# Fitting a minibinder to an OmpR/PhoB-type domain

The surface this binder covers belongs to an OmpR/PhoB-type domain-containing protein from Actinosynnema sp. ALI-1.44. It is a patch of helices rich in leucine, valine and isoleucine, bordered by loops, a short strand and some arginines.

The target sequence: MLSDDGSPVRIGSGRLRCLLAALVLKANNVVGFDELVEAVWGDDLPANPRPAVYTLVARLRAIIGNAAAIEAGADGYRLGSRRSRRGVGVVA

The starting minibinder, 71 residues long: SFERLFYAALRELESLIEEEKAAGVGPDFLDLAEFMKEIFEKRNGKSYETLYPGTILFISIVKNILEEARN

In silico complex, binder last:
């Protein structure tokens, strides 16, 4: 449900809010795509959930700037501090 | 203890929310900050140790948004 006072839908705020909440509540741990989709849309699934998540993550990254990092995992995303990214991409 | 750190973080978040109200930052972010404060306060069965890193990260995000709004 949107606003009780009949105001225009604030879809960006509501969906970004749910995405951020899911990531923050599991800070430093990967949140899977299925869990992110459930957190953001619940019963109102988009036709193409993965592109919709990618778009929201891009917008969220723009908002959070250098304050934290959203790192892509194998099948999901993780919110952490910039220091928690150590060891990325180093394989002998 | 994480309990003390966690509640100190919540107090800081509340102070930042009041600062945002005074600065006139758009209602979308204010709604987000208040929503997250309620989520942290309820804890939803999570330990203080589990929640504390998220509260610190969210506070950092709030501070960054406030700083950018002033520019």
């Amino acid at each position: 449900m949107l606003s009780d006072d009949g105001s225009p839908v604030r879809i960006g705020s509501g969906r970004l809010r749910c995405l951020l909440a899911a990531l923050v509540l599991k800070a430093n741990n990967v949140v899977g795509f299925d869990e992110l989709v459930e957190a953001v849309w619940g019963d109102d699934l988009p036709a193409n959930p993965r592109p919709a998540v990618y778009t929201l993550v891009a917008r969220l990254r723009a908002i959070i700037g250098n304050a934290a990092a959203i790192e892509a995992g194998a099948d999901g995303y993780r919110l952490g501090s910039r220091r928690s990214r150590r060891g990325v991409g180093v394989v002998a | 203890s994480f309990e003390r750190l966690f509640y100190a973080a919540l107090r800081e978040l509340e102070s930042l929310i009041e600062e945002e109200k005074a600065a006139g930052v758009g209602p979308d972010f204010l709604d987000l900050a208040e929503f997250m404060k309620e989520i942290f306060e309820k804890r939803n069965g999570k330990s203080y140790e589990t929640l504390y890193p998220g509260t610190i990260l969210f506070i950092s995000i709030v501070k960054n948004i406030l700083e950018e709004a002033r520019n």

The binder's second helix lies across the target's Arg17, Leu20, Ala21, Val24 and Leu25, while its third reaches Ala67, Ala68 and the stretch from Leu79 to Ser81. Every structure and binding outcome here comes from a prediction model, with nothing measured. Each design makes one or more swaps in the template, meaning the best binder so far, and is compared with it.

## D31P, F40E and L51V

A quick pass on D31P, F40E and L51V predicts much weaker binding, and the model cannot settle on a placement. In the template, the binder's Phe40 rests on the target's Val24, while Asp31 and Leu51 graze the target's Arg17 and Leu25. Proline can disrupt a helix, and glutamate brings charge to a greasy contact, so either could be responsible. The template stays.

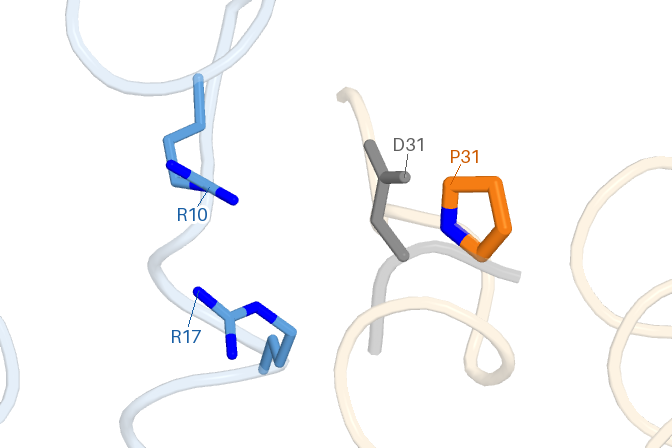
D31P near the target's Arg10 and Arg17, with the old side chain gray, the new one orange and target residues blue. The close-ups each come from a single predicted structure, whose polar contacts are dashed; the text counts only contacts that most of the models share.

## I65V

Predicted binding by the I65V variant resembles that of the template. Binder position 65 only brushes the target's Ile63 with either side chain, so the lost carbon probably contributes little. Ile65 is retained.

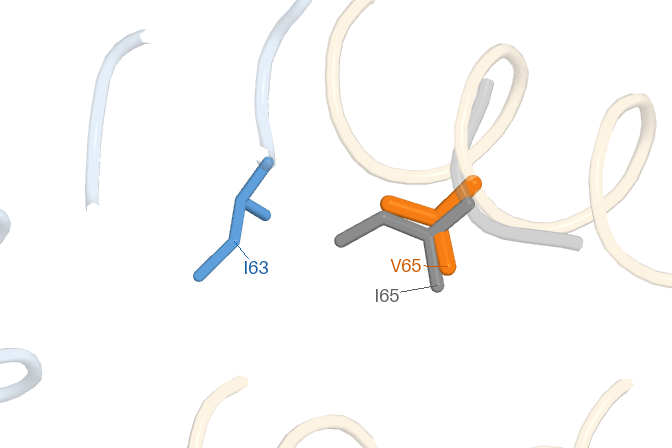
I65V beside the target's Ile63.

## F58L

If you make F58L in this binder, predicted binding stays about where it was. The binder's Phe58 sits against the target's Leu20, which the smaller leucine only just reaches. An aromatic ring seems dispensable here, at least when the replacement is also hydrophobic. The template keeps Phe58.

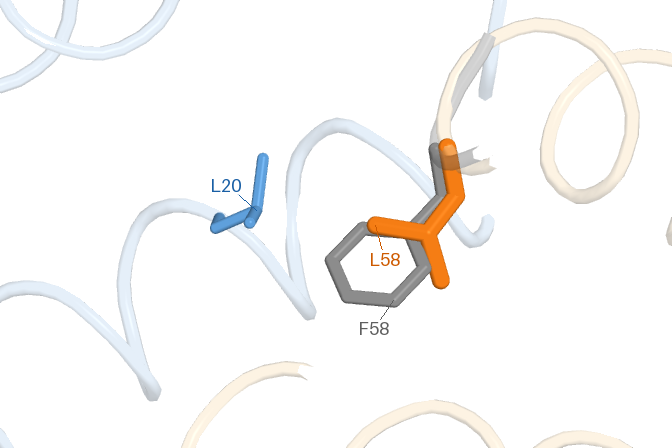
F58L beside the target's Leu20.

## P27E and F58K

In the presence of P27E and F58K, modelled binding appears greatly diminished, with no reliable docked structure. The binder's Pro27 only skims the target's Arg10, whereas Phe58 covers the target's Leu20. Since leucine is tolerated at 58, burying lysine's charge is a plausible problem, though P27E may contribute. Both swaps are dropped.

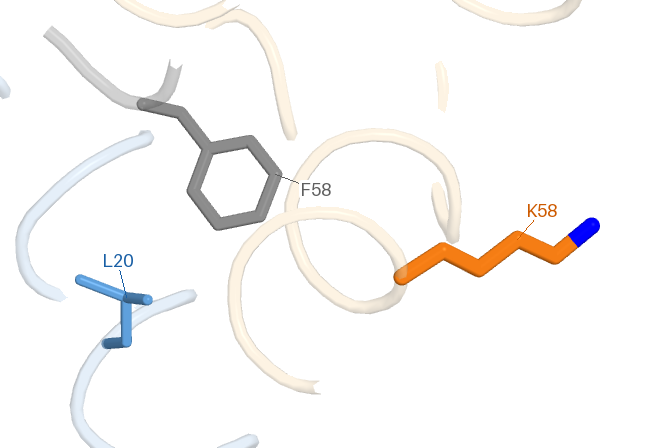
F58K laid onto the template's pose, beside the target's Leu20.

## F58W and S60I

A first look at F58W and S60I suggests a large loss of predicted binding. The model cannot place this variant with any certainty. Tryptophan may be too bulky for the space the binder's Phe58 fills against the target's Leu20. Isoleucine also adds bulk where Ser60 lightly meets the target's Ala67, so the cause stays open. Neither is kept.

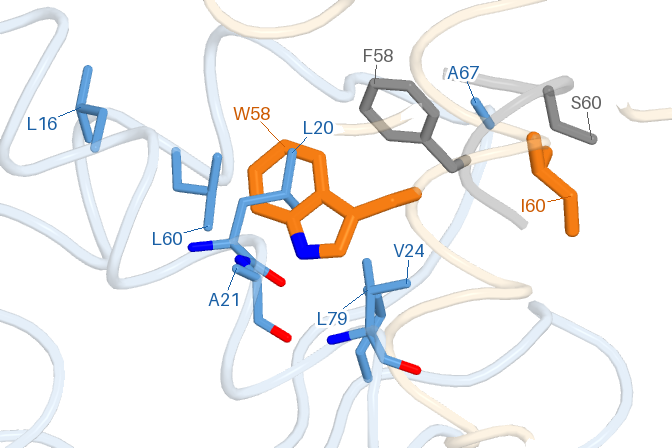
F58W and S60I laid onto the template's pose, with target residues including Leu20, Val24, Ala67 and Leu79.

## T50Q

Computed binding by the T50Q variant is close to the template's. The binder's Thr50 has no lasting contact with the target, and the longer glutamine just reaches the target's Leu25. So faint a touch apparently adds little, and Thr50 stays.

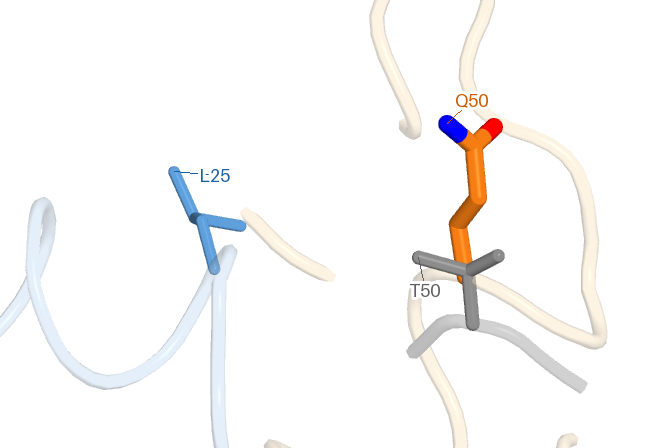
T50Q near the target's Leu25.

## F35Q and I39D

Make F35Q and I39D, and predicted binding goes down sharply, leaving no trustworthy pose. In the template, the binder's Phe35 lies against the target's Arg17, and Ile39 against its Leu25. Arginine offers a ring both a long carbon chain and a flat charged group, while leucine suits another hydrocarbon. These polar replacements probably spoil one or both matches, and are discarded.

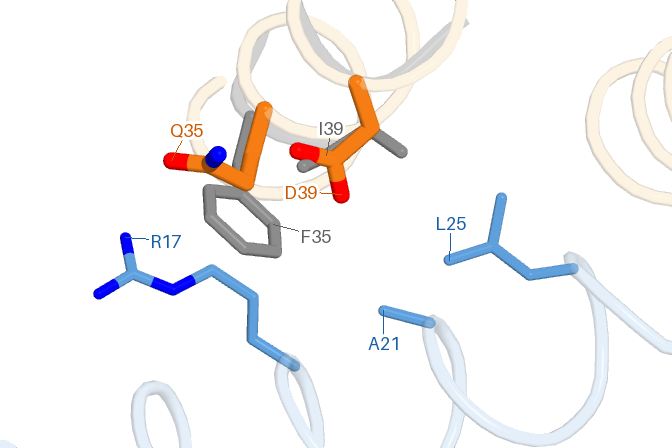
F35Q and I39D laid onto the template's pose, by the target's Arg17, Ala21 and Leu25.

## L51K and S60D

With L51K and S60D present, predicted binding is far weaker, and the binder's position becomes uncertain. Its Leu51 and Ser60 only graze the target's Leu25 and Ala67, so lost contacts hardly explain the drop. New charges beside nonpolar groups might, as might aspartate's poor fit in a helix. The template is unchanged.

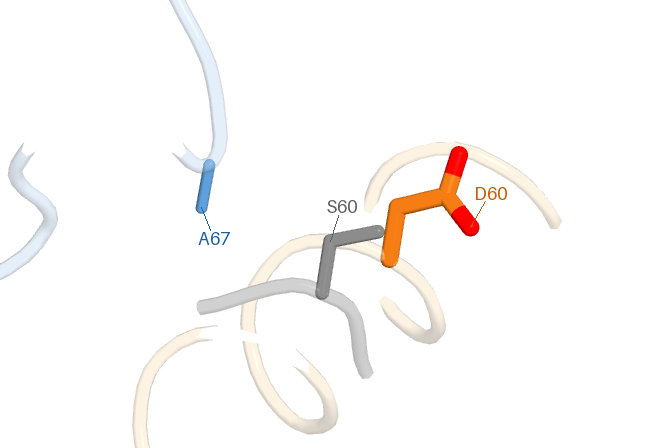
S60D near the target's Ala67.

## D31Q and F40A

A quick check of D31Q and F40A points to weaker predicted binding, without a dependable pose. Glutamine removes the binder's negative charge near the target's Arg17, and alanine removes the ring resting on its Val24. Either loss could matter, and neither swap goes forward.

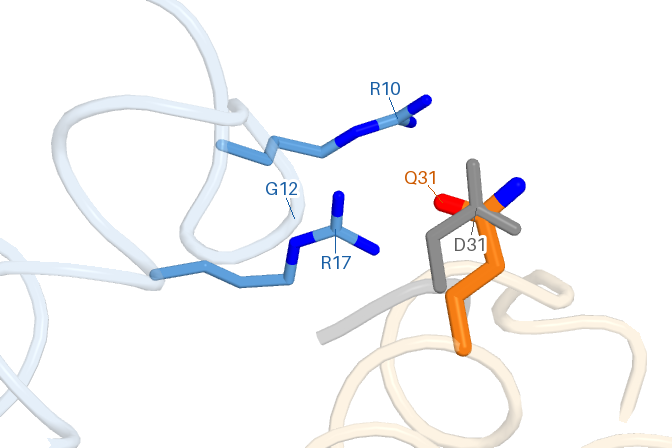
D31Q near the target's Arg10, Gly12 and Arg17.

## K46R, T55A and I65Y

Predicted binding by the K46R, T55A and I65Y variant surpasses that of the template. In a binder loop, Arg46 settles against the target's Leu25, which lysine only brushed. Position 55 has no regular target contact before or after, and Tyr65 gives up isoleucine's faint touch on the target's Ile63.

Arginine's broader end may cover Leu25 better, and alanine may steady the third helix, but the gain cannot be assigned to one swap. All three enter the template.

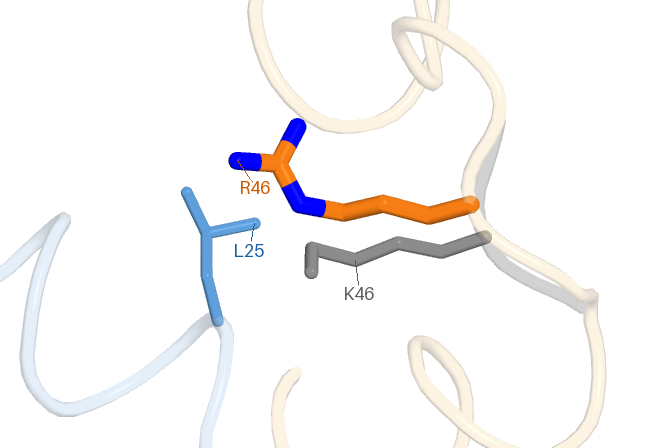
K46R beside the target's Leu25.

## L51I and L57T

If you make L51I and L57T, modelled binding goes down. The binder's Ile51 sits more firmly on the target's Leu25 than leucine did. However, Leu57 spanned the target's Leu79, Gly80 and Ser81, and the shorter threonine holds only Leu79. The lost coverage may outweigh the new contact, and the pair is set aside.

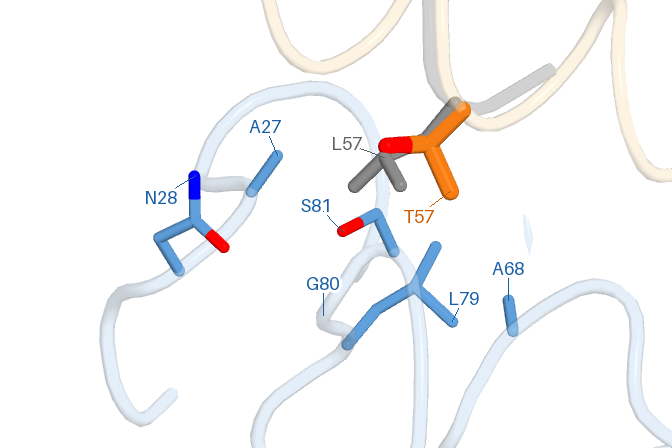
L57T with nearby target residues including Leu79, Gly80 and Ser81.

## G54A

In the presence of G54A, predicted binding appears greatly enhanced. The binder's Gly54 lay just within reach of the target's Val24 and Ala27, and alanine's methyl group now nestles against Val24 and Leu25. It probably fills a small hydrophobic gap, and alanine also favors a helix more than glycine does.

The whole binder shifts as well. Its Asp28 and Phe29 meet the target's Ile63, and its Asp31 forms a salt bridge with the target's Arg17. In exchange, binder Phe40 eases off target Val24, and binder Ile61 leaves target Ile64. This design becomes the template.

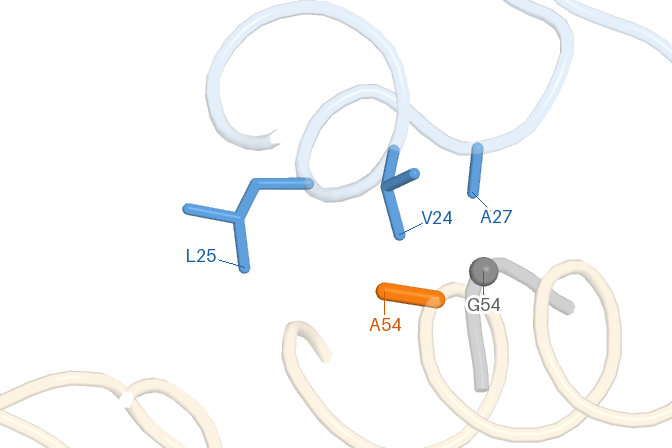
G54A among the target's Val24, Leu25 and Ala27.

## F6H

A quick pass on F6H suggests it hurts predicted binding. Position 6, in the binder's first helix, makes no sustained target contact with either residue, though the binder's Phe40 returns to the target's Val24. The contacts do not explain the loss; perhaps the more polar histidine disturbs the binder's own packing. Phe6 stays.

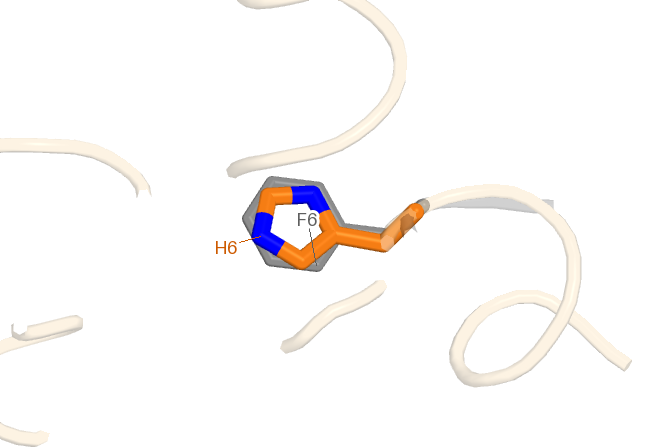
F6H, with no target residue close enough to draw.

## L32N

Predicted binding by the L32N variant trails far behind the template's. The binder's Leu32 fits among the target's Leu16, Arg17, Leu20 and Ile63, whereas asparagine keeps only Leu20. The binder's Asp28 also loses the target's Ile63. A polar amide seems a poor filler for this largely greasy hollow, and with no other swap involved, the case for keeping Leu32 is strong.

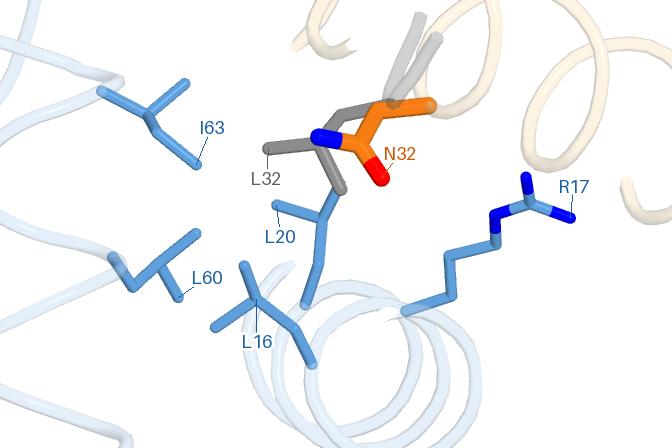
L32N among the target's Leu16, Arg17, Leu20, Leu60 and Ile63.

## K42R and A54G

Make K42R and A54G, and computed binding falls steeply. Binder position 42 has no stable target contact either way. Gly54 gives up alanine's fit against the target's Val24 and Leu25, and the pose shifts: the binder's Phe40 and Ile61 regain their old partners, while its Asp28 loses target Ile63, Leu32 loses target Leu16, and the Asp31 salt bridge breaks. This largely reverses what G54A did alone, making the missing methyl the likely cause. The template stands.

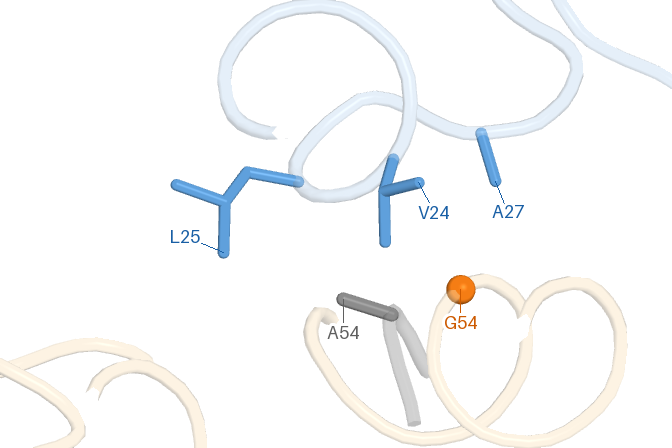
A54G among the target's Val24, Leu25 and Ala27.

## F58N and I61V

In the presence of F58N and I61V, predicted binding appears much diminished, and no convincing pose emerges. In the template, the binder's Phe58 leans on the target's Val24, and Ile61 fits against its Ala67, Ala68 and Leu79. Both swaps shrink hydrophobic side chains, and asparagine adds polarity, which could loosen the third helix's hold. Neither is adopted.

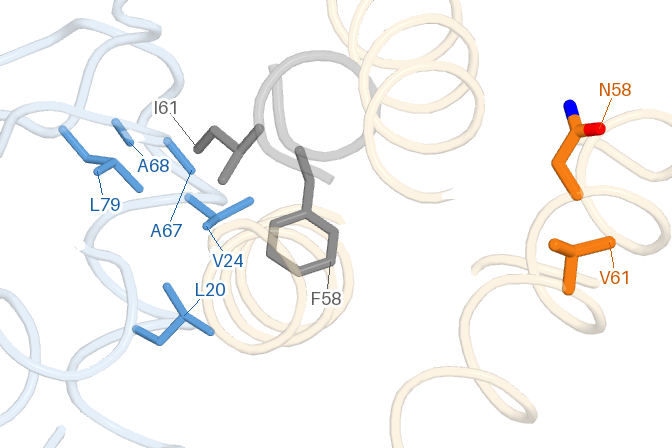
F58N and I61V laid onto the template's pose, by the target's Leu20, Val24, Ala67, Ala68 and Leu79.

## E20L and S60K

A first look at E20L and S60K suggests they help predicted binding. The binder's Ser60 donated or accepted a hydrogen bond at the target's Ser81, and Lys60 instead lies against that residue. Binder position 20 has no persistent target contact as glutamate or leucine. Lysine's long chain may cover the edge of the site better, or the swaps may stabilize their helices; their effects cannot be separated. Both join the template.

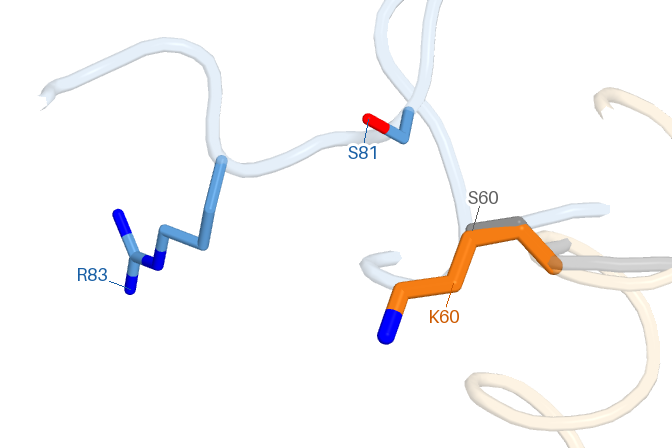
S60K near the target's Ser81 and Arg83.

## F29D, F40W and L57K

Modelled binding by the F29D, F40W and L57K variant falls far short of the template's, with no credible placement. The binder's Phe29 had covered the target's Ile63 and Ile64, and Leu57 its Ala27 and Leu79 to Ser81. Both positions now carry charge into mostly nonpolar surroundings, a likely cost. Tryptophan may also crowd the spot where Phe40 skimmed the target's Val24 and Leu25. All three are dropped.

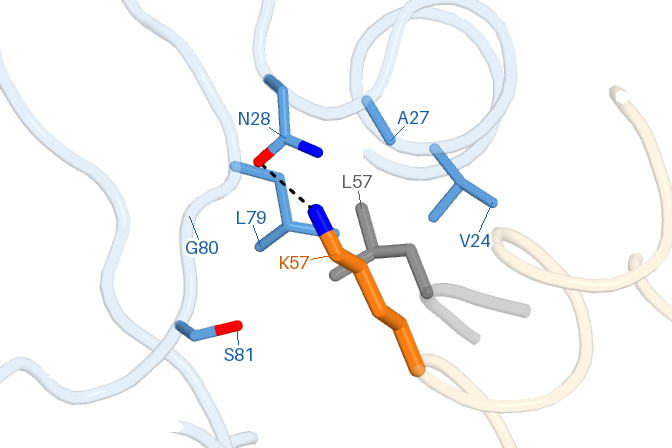
L57K with nearby target residues including Ala27, Leu79, Gly80 and Ser81.

## L57Y

If you make L57Y, predicted binding goes down. The binder's Tyr57 keeps leucine's contacts with the target's Ala27, Leu79 and Gly80, and adds hydrogen bonds to its Asn28 and the backbone of Leu79 and Ser81. The richer contacts do not account for the decline. Leucine's shape may simply fit better, and new hydrogen bonds must repay the cost of displacing water. Leu57 stays.

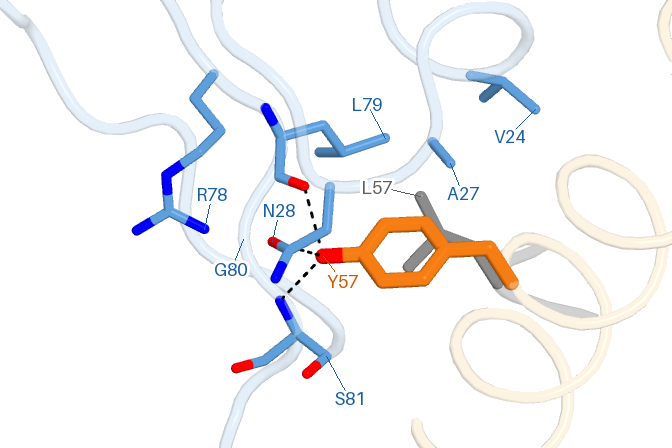
L57Y with nearby target residues including Ala27, Asn28, Leu79, Gly80 and Ser81.

## What this target wants

The best design overall carries E20L, K46R, G54A, T55A, S60K and I65Y. Its predicted binding is far better than the starting binder's, and its interface is modelled with confidence.

The final sequence: SFERLFYAALRELESLIEELKAAGVGPDFLDLAEFMKEIFEKRNGRSYETLYPAAILFIKIVKNYLEEARN

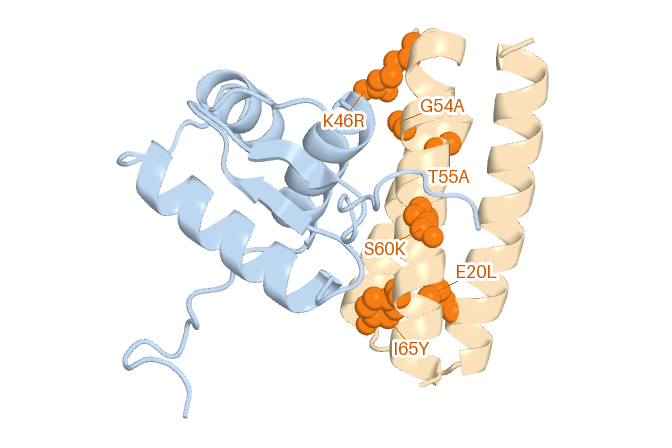
The final complex, with the target pale blue, the binder pale orange and side chains that differ from the start as orange spheres.

The predictions favor a mostly hydrophobic face on the binder's second and third helices. Single swaps give the clearest evidence: alanine over glycine at 54, against the target's Val24 and Leu25; leucine over asparagine at 32, between its Leu16, Arg17, Leu20 and Ile63; and leucine over tyrosine at 57, along its Leu79 to Ser81. Position 58, by the target's Leu20, accepts phenylalanine or leucine in the starting binder.

The binder's Phe29, Phe35, Met36, Ile39 and Ile61 complete that face, though Met36 is untested and the others change only in combinations. Around the rim, the favored model pairs binder Asp31 with target Arg17, Arg46 with target Leu25 and Lys60 with target Ser81, while binder Asn64 and Tyr65 meet target Ala67.

The predictions argue against putting charged or small polar residues on the hydrophobic face, against assuming that more contacts make a better design, and against treating a distant residue such as the binder's Phe6 as free to change.